# A nanobody against a UPF0033 domain

The surface this nanobody covers consists mostly of two helical stretches and the loops beside them. One stretch is largely hydrophobic, while the other mixes nonpolar side chains with acidic ones. The target is a UPF0033 domain-containing protein from Pseudomonadota.

Target sequence: MSDNEQDISVIGSSCPVPLIKLSQAVAEMAQGETLTITGDDPIFEVGVRDFCEANGHEILDVKVHAGGRIEIHIKV

Starting nanobody: QVQLVESGGGLVQAGGSLRLSCAASGSTAGLFQEGWYRQAPGKERELVAAIFIHRGRTYYADSVKGRFTISRDNAKNTVYLQMNSLKPEDTAVYYCAAFDLAVLEQYWGQGTQVTVSS

In silico complex, binder last:
């Protein structure tokens, strides 16, 4: 078992940058590994949810923070 | 490559309606998300509405909720923005954008002018 927990911040970035970074990170990951991505773009959460559904990734947790920041924990 | 062609802009009186269209052509199989942006003189470009192709999820900026509707005809690869109850504040150049997830590229149309007079 490798320690492949990643923590990516895309706070301050707008579409398409959050999805580009998520896609690039996932491309380097094995099935079953996890990452956390945090963003504040208005379509960040809906974009990440649609990405995960399209690619078969599991959303493990969603945390809502102040200032429109949303933290999403994903299992690839 | 993807080409985006907007149409439907013009001059309209306040309270009126317009429907914008954005036809996508070329290598469209990887398109994931489409949207409408606008830029008024002296203002930053802002996202107005978005649609995610996989499940049809939509987003609207607070300033247009209840007045604008985004929709997509998947067979024609065309996204629409129905704009009702138009206000002078809606005056801007409207840009269609599409994001291709397979190649990680964003495409933009040339923009169409919408002018709302009082």
């Amino acid at each position: 078992m490798s320690d492949n927990e990643q923590d990516i911040s895309v706070i301050g970035s707008s579409c398409p940058v959050p999805l580009i970074k998520l896609s690039q990170a996932v491309a380097e990951m094995a099935q079953g590994e996890t990452l956390t991505i945090t963003g504040d773009d208005p379509i960040f959460e809906v974009g990440v949810r649609d990405f995960c559904e399209a690619n078969g990734h599991e959303i493990l947790d969603v945390k809502v923070h102040a200032g429109g920041r949303i933290e999403i924990h994903i299992k690839v | 490559q993807v080409q985006l062609v907007e149409s439907g802009g013009g001059l309209v009186q306040a309270g009126g309606s317009l429907r914008l269209s954005c036809a996508a052509s070329g290598s469209t199989a990887g398109l994931f998300q489409e949207g409408w942006y606008r830029q008024a003189p002296g203002k930053e470009r802002e996202l107005v509405a978005a649609i995610f192709i996989h499940r049809g999820r939509t987003y609207y900026a607070d300033s247009v909720k209840g007045r604008f509707t985004i929709s997509r005809d998947n067979a024609k690869n065309t996204v629409y923005l129905q704009m009702n109850s138009l206000k002078p504040e809606d005056t801007a150049v409207y840009y269609c954008a599409a994001f291709d997830l397979a190649v990680l590229e964003q495409y933009w149309g040339q923009g169409t002018q919408v002018t709302v007079s009082s």

Residues are numbered sequentially along each chain, without an antibody numbering scheme. Every structure and binding outcome here comes from prediction, and none from measurement. Each step is compared with the baseline, the best design so far, and its mutations are dropped unless said to be kept.

## The CDR2 and CDR3 margins

The first step pairs R55Y with Y59L and is predicted to weaken binding. The binder's Arg55 forms a salt bridge with target Glu53, whereas tyrosine only rests against it. Leu59 keeps target Ile43 but trades Pro42 for Val46, and the binder's Leu47 loses Ile43. Either the lost charge or the rearranged packing could be responsible.

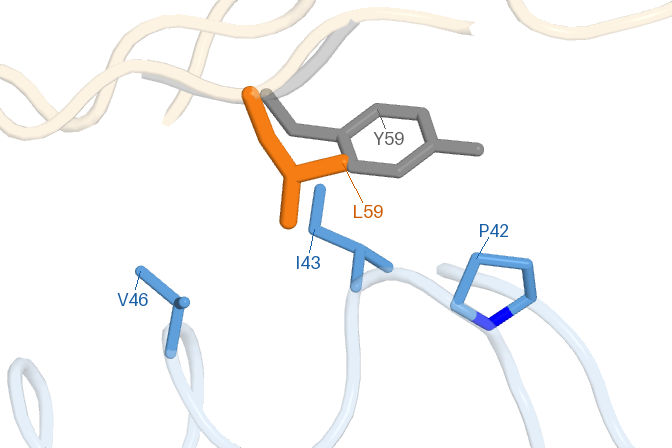
Y59L beside Pro42, Ile43 and Val46, with the old side chain gray, the new one orange and target residues blue. These views use one predicted model apiece and draw its polar contacts as dashes; the text counts only contacts that most of the models share.

With R55N and Q106M, the nanobody is predicted to bind more weakly. The binder's new Asn55 replaces its salt bridge with hydrogen bonds to target Asp50 and Glu53, and its Arg57 stops pairing with Asp50. Met106 adds target Cys15 to the existing Pro16 contact, apparently too little to compensate.

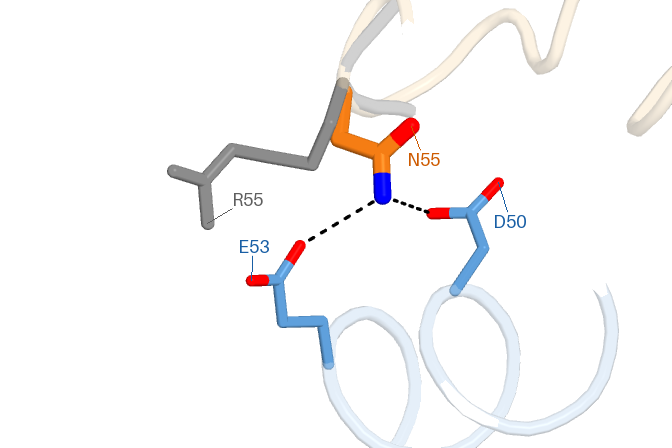
R55N with target Asp50 and Glu53.

H54R together with L101F comes out far behind in the prediction. The binder's His54 lies against target Asp50, Glu53 and Ala54, but arginine only grazes Ala54. Phe101 extends from target Phe51 to Leu19 and Ser23, while the binder's Phe32, Phe52 and Phe99 each lose a hydrophobic partner. The added ring may crowd its neighbors, though the mutations cannot be separated.

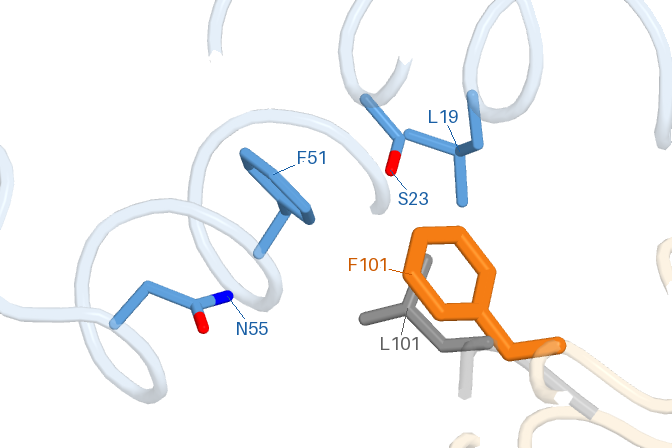
L101F among target Leu19, Ser23, Phe51 and Asn55.

L104W is predicted to be deleterious. Tryptophan retains leucine's contacts with target Ile20 and Ser23, reaches Gln24 and donates a hydrogen bond to Ser23. These gains do not explain the result.

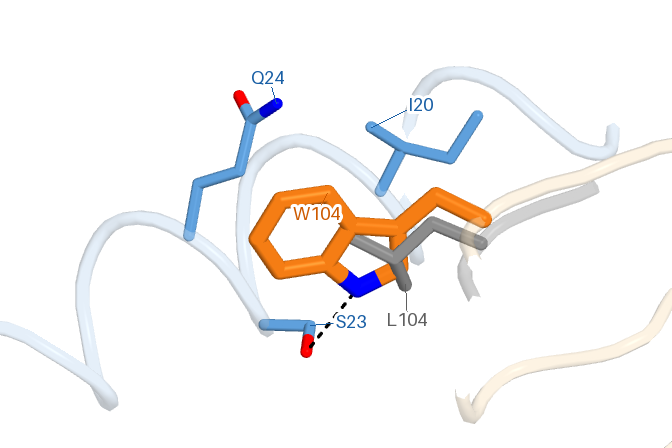
L104W with target Ile20, Ser23 and Gln24.

## Around target Leu19 and Ile43

F99M is predicted to weaken binding greatly. The binder's Phe99 spans target Pro16, Leu19 and Ile20, and methionine loses Ile20. Elsewhere, the binder's Leu104 gains target Gln24 and its Arg57 loses the Asp50 salt bridge. A flat, rigid ring probably covers this nonpolar patch better than a flexible chain.

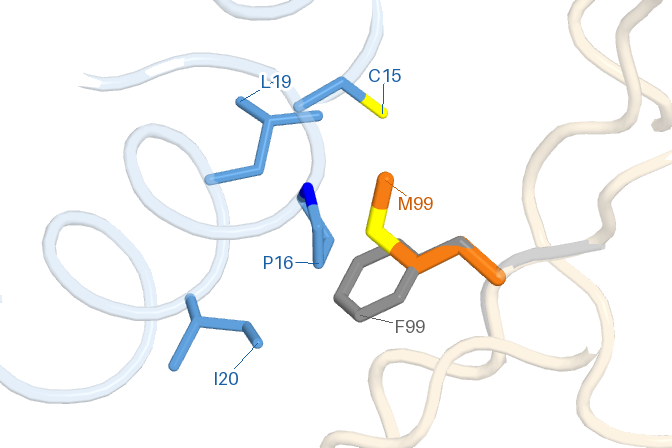
F99M with target Cys15, Pro16, Leu19 and Ile20.

Combining R55S with F99M also comes out behind in the prediction, though by less. Met99 again misses target Ile20. Ser55 exchanges the Glu53 salt bridge for a hydrogen bond to target Asp50, while the binder's Arg57 settles against Arg49 and Asp50, and its Leu101 reaches Leu19. These adjustments may offset part of the missing ring.

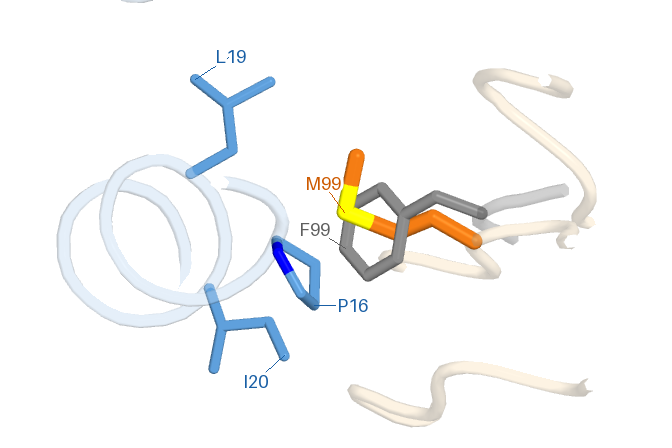
F99M with target Pro16, Leu19 and Ile20.

The pair A50F and F99Y is predicted to be strongly deleterious. The complex cannot be modelled reliably, so the new contacts are unknown. Phenylalanine may be too large where the binder's Ala50 meets target Ile43, or tyrosine's hydroxyl may suit the nonpolar patch under Phe99 poorly.

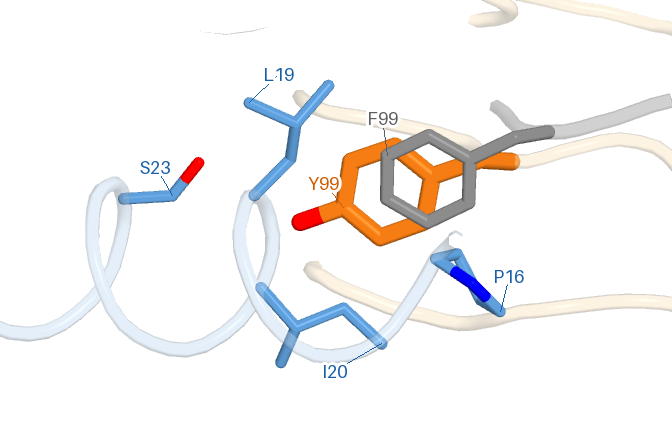
F99Y with target Pro16, Leu19, Ile20 and Ser23.

Q33Y is predicted to strengthen binding. The binder's Gln33 only brushes target Cys15 and Ile43, whereas tyrosine lies against both Leu19 and Ile43. Its ring plausibly fills underused space between these hydrophobic residues, outweighing the contact that binder His54 loses with target Ala54. The mutation is kept in the new baseline.

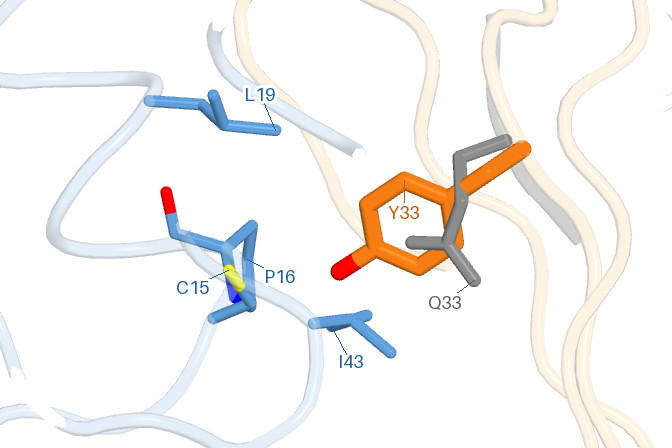
Q33Y among target Cys15, Pro16, Leu19 and Ile43.

## The helix bearing Asp50 and Phe51

A nanobody carrying F52W and L101S is predicted to bind much more weakly, and no dependable arrangement of the complex emerges. In the baseline, the binder's Phe52 covers target Ile43, Val46, Gly47 and Asp50, and its Leu101 meets Phe51. Tryptophan could overfill the first site, and serine would remove hydrophobic cover from the second.

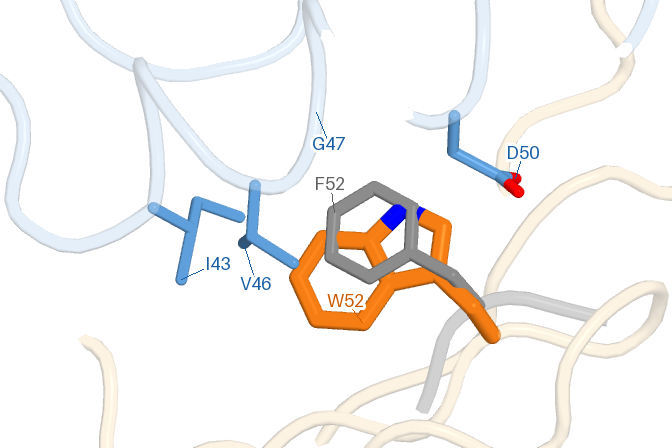
F52W with target Ile43, Val46, Gly47 and Asp50.

H54V is predicted to be neutral. Valine gives up histidine's contact with target Glu53 and only skims Asp50, while the binder's Leu104 picks up Ser23. The imidazole ring seems dispensable, but the baseline stays.

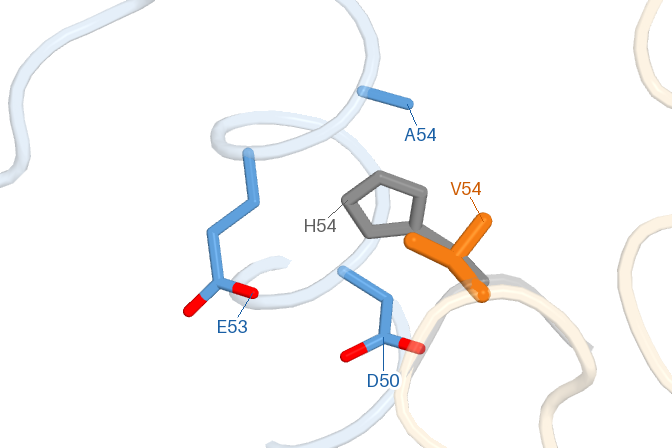
H54V beside target Asp50, Glu53 and Ala54.

Predicted binding is essentially unchanged by L101M. Methionine holds target Phe51 and adds Leu19, while the binder's Ala50 loses Ile43. The site appears to accept either aliphatic side chain.

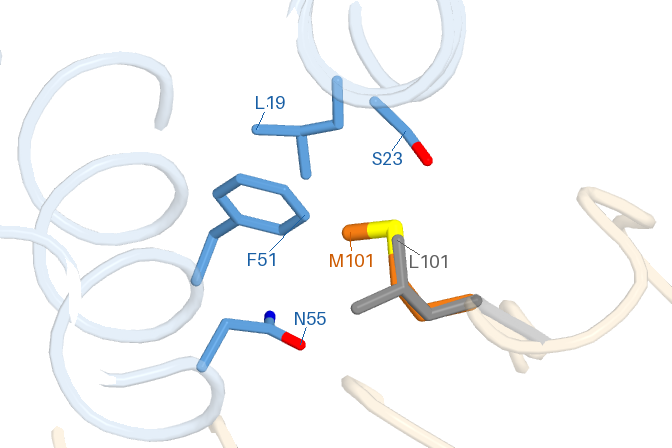
L101M with target Leu19, Ser23, Phe51 and Asn55.

F32Y comes out far behind in the prediction. The binder's Phe32 nestles against target Leu19, Asp50 and Phe51. Tyrosine keeps Leu19 but meets the other two through hydrogen bonds, to Asp50 and the Phe51 backbone. The binder's Tyr33 and Ala50 both lose Ile43, suggesting that accommodating the hydroxyl disturbs the nonpolar fit.

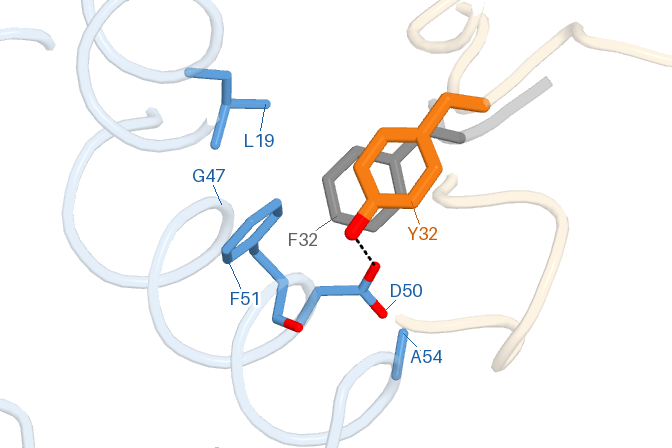
F32Y among target Leu19, Gly47, Asp50, Phe51 and Ala54.

With H54V and R57S, the design is predicted to bind more tightly. Val54 touches target Glu53, as histidine does. Ser57 surrenders arginine's packing on target Val46 and its salt bridges to Asp50 and Glu53, and the binder's Arg55 switches from Glu53 to Asp50. Since H54V alone is predicted to be neutral, R57S probably drives the gain, perhaps by ending competition between two arginines for the same acids. Both mutations join the baseline.

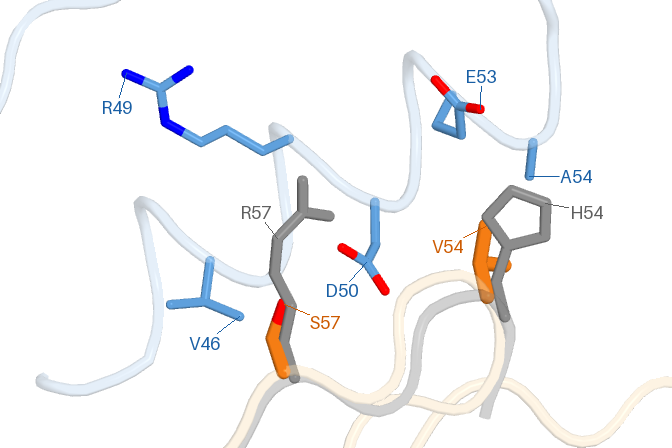
R57S and H54V with target Val46, Arg49, Asp50, Glu53 and Ala54.

Y33L with V54F is predicted to weaken binding. Leu33 makes only glancing contact with target Cys15 and Ile43, losing tyrosine's span from Leu19 to Ile43. Phe54 adds target Ala54 to its Glu53 contact, and the binder's Arg55 regains Glu53. The lost span is a plausible cause, though phenylalanine may contribute.

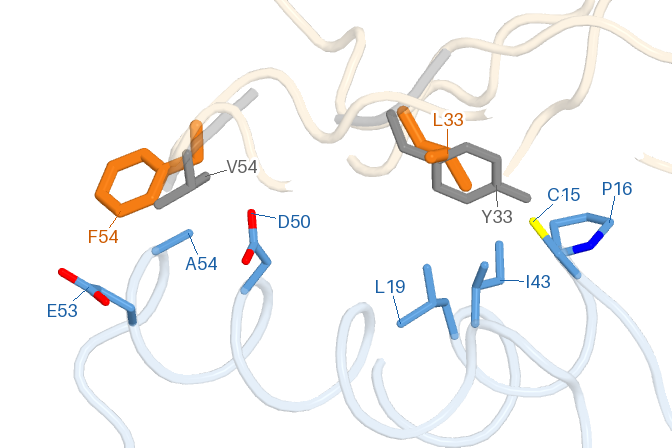
V54F and Y33L with target Cys15, Pro16, Leu19, Ile43, Asp50, Glu53 and Ala54.

I53L and L101M together come out ahead in the prediction. Binder position 53 remains at the fringe of target Asp50, and Met101 again adds Leu19 to Phe51. The binder's Phe32 gains target Gly47, and its Val54 backbone forms a hydrogen bond to Asp50. L101M alone is predicted to be neutral on an earlier baseline, so I53L may help by reseating CDR2, but it is never tested separately. Both are kept.

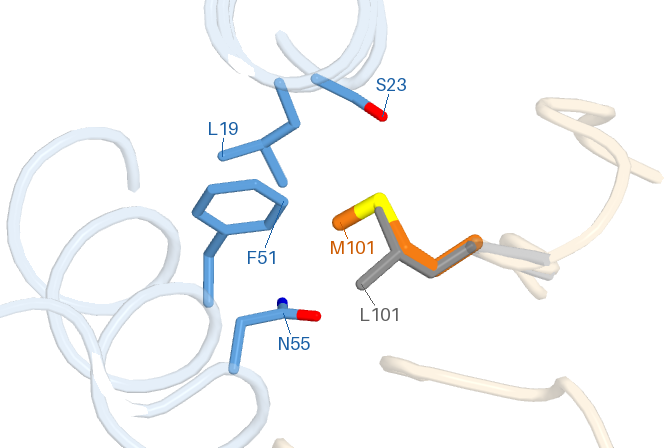
L101M beside target Leu19, Ser23, Phe51 and Asn55.

M101Y is predicted to be severely deleterious. Tyrosine retains target Phe51 and forms a hydrogen bond to the target's Asn55, but loses Leu19. As leucine also misses Leu19 and is tolerated, the ring's bulk or rigidity is the likelier problem.

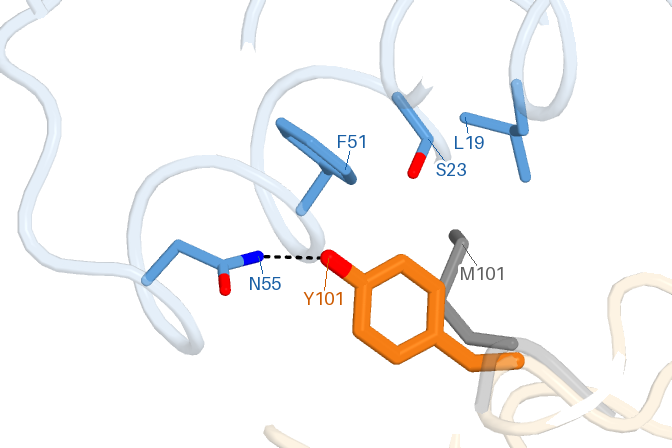
M101Y with target Leu19, Ser23, Phe51 and Asn55.

## CDR2 and the acidic edge

Introducing V54F and Q106L is predicted to weaken binding sharply. Phe54 keeps target Glu53 and Ala54 but loses valine's packing and backbone hydrogen bond at Asp50. Leu106 touches target Pro16 just as glutamine does. The binder's Phe32 loses Gly47 and its Tyr33 loses Leu19, so the disturbance seems to reach the hydrophobic center.

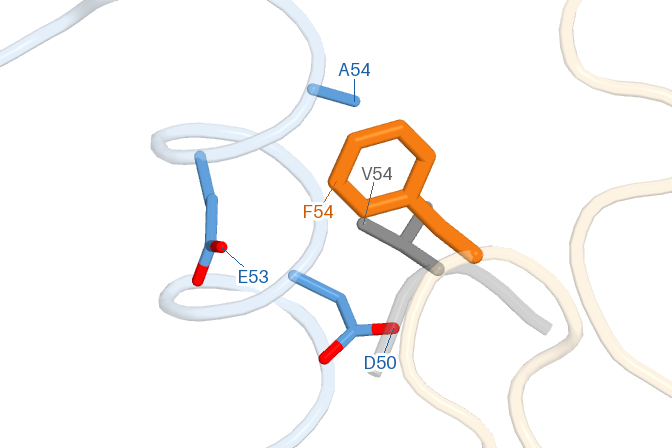
V54F with target Asp50, Glu53 and Ala54.

F32S plus R55K falls far behind in the prediction. Serine abandons the ring's contacts with target Leu19, Gly47 and Phe51, remaining only near Asp50. Lysine pairs with target Glu53, replacing arginine's salt bridge and backbone hydrogen bond to Asp50 and its packing along Arg49. Both losses could matter.

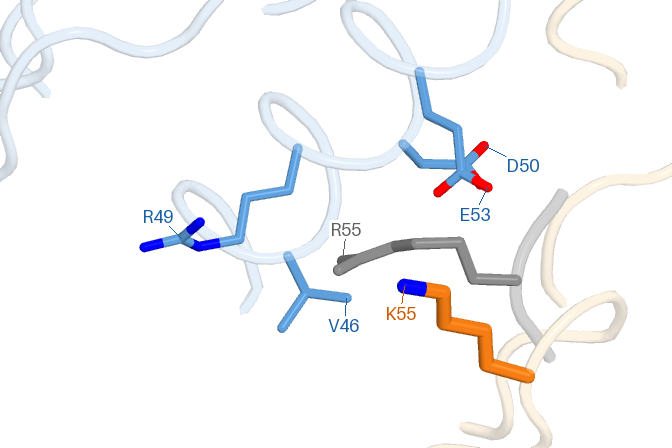
R55K with target Val46, Arg49, Asp50 and Glu53.

With V54N and Q106M, the nanobody is predicted to bind far more weakly. Asn54 retains only target Ala54, losing Glu53 and the Asp50 hydrogen bond, while Met106 stays on target Pro16. Again the binder's Phe32 loses Gly47 and its Tyr33 loses Leu19. The shared pattern suggests that Val54 helps seat the loop, although both steps also replace Gln106.

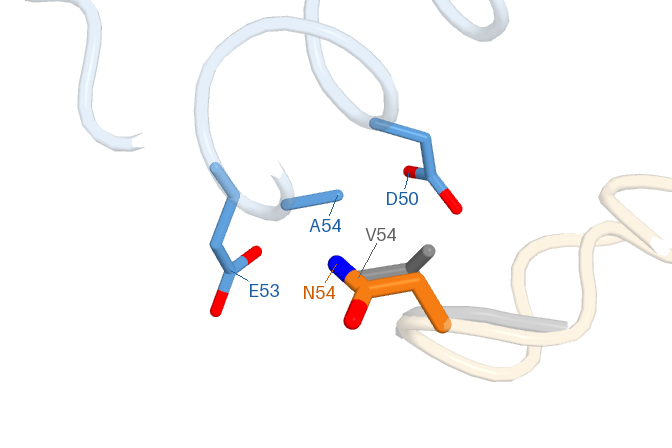
V54N with target Asp50, Glu53 and Ala54.

## What the surface asks of a binder

The best design carries Q33Y, I53L, H54V, R57S and L101M. It is predicted to bind much more tightly than the starting nanobody, and its interface is modelled with confidence.

Final nanobody: QVQLVESGGGLVQAGGSLRLSCAASGSTAGLFYEGWYRQAPGKERELVAAIFLVRGSTYYADSVKGRFTISRDNAKNTVYLQMNSLKPEDTAVYYCAAFDMAVLEQYWGQGTQVTVSS

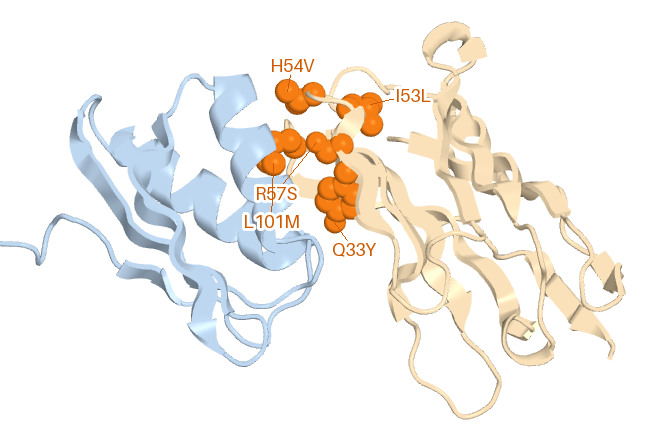
The final complex, with the target pale blue, the binder pale orange and side chains that differ from the start as orange spheres.

The predictions favor a closely fitted aromatic center. The binder's Phe32 sits against target Leu19 and Phe51, its Tyr33 spans Leu19 and Ile43, and its Phe99 covers Pro16, Leu19 and Ile20. Binder Phe52 and Tyr59 also flank target Ile43, though their replacements are tested only in pairs. Beside this center, the predictions prefer methionine or leucine at binder position 101, and leucine over tryptophan at 104.

At the acidic edge, they favor a single arginine, at binder position 55, engaging target Asp50 with help from the backbone of a compact Val54. Leu53 and a small Ser57 accompany this arrangement.

The predictions argue against adding a hydroxyl to binder Phe32, removing the ring at 99 or placing a ring at 101. On this surface, extra hydrogen bonds and salt bridges appear to count for less than undisturbed hydrophobic packing.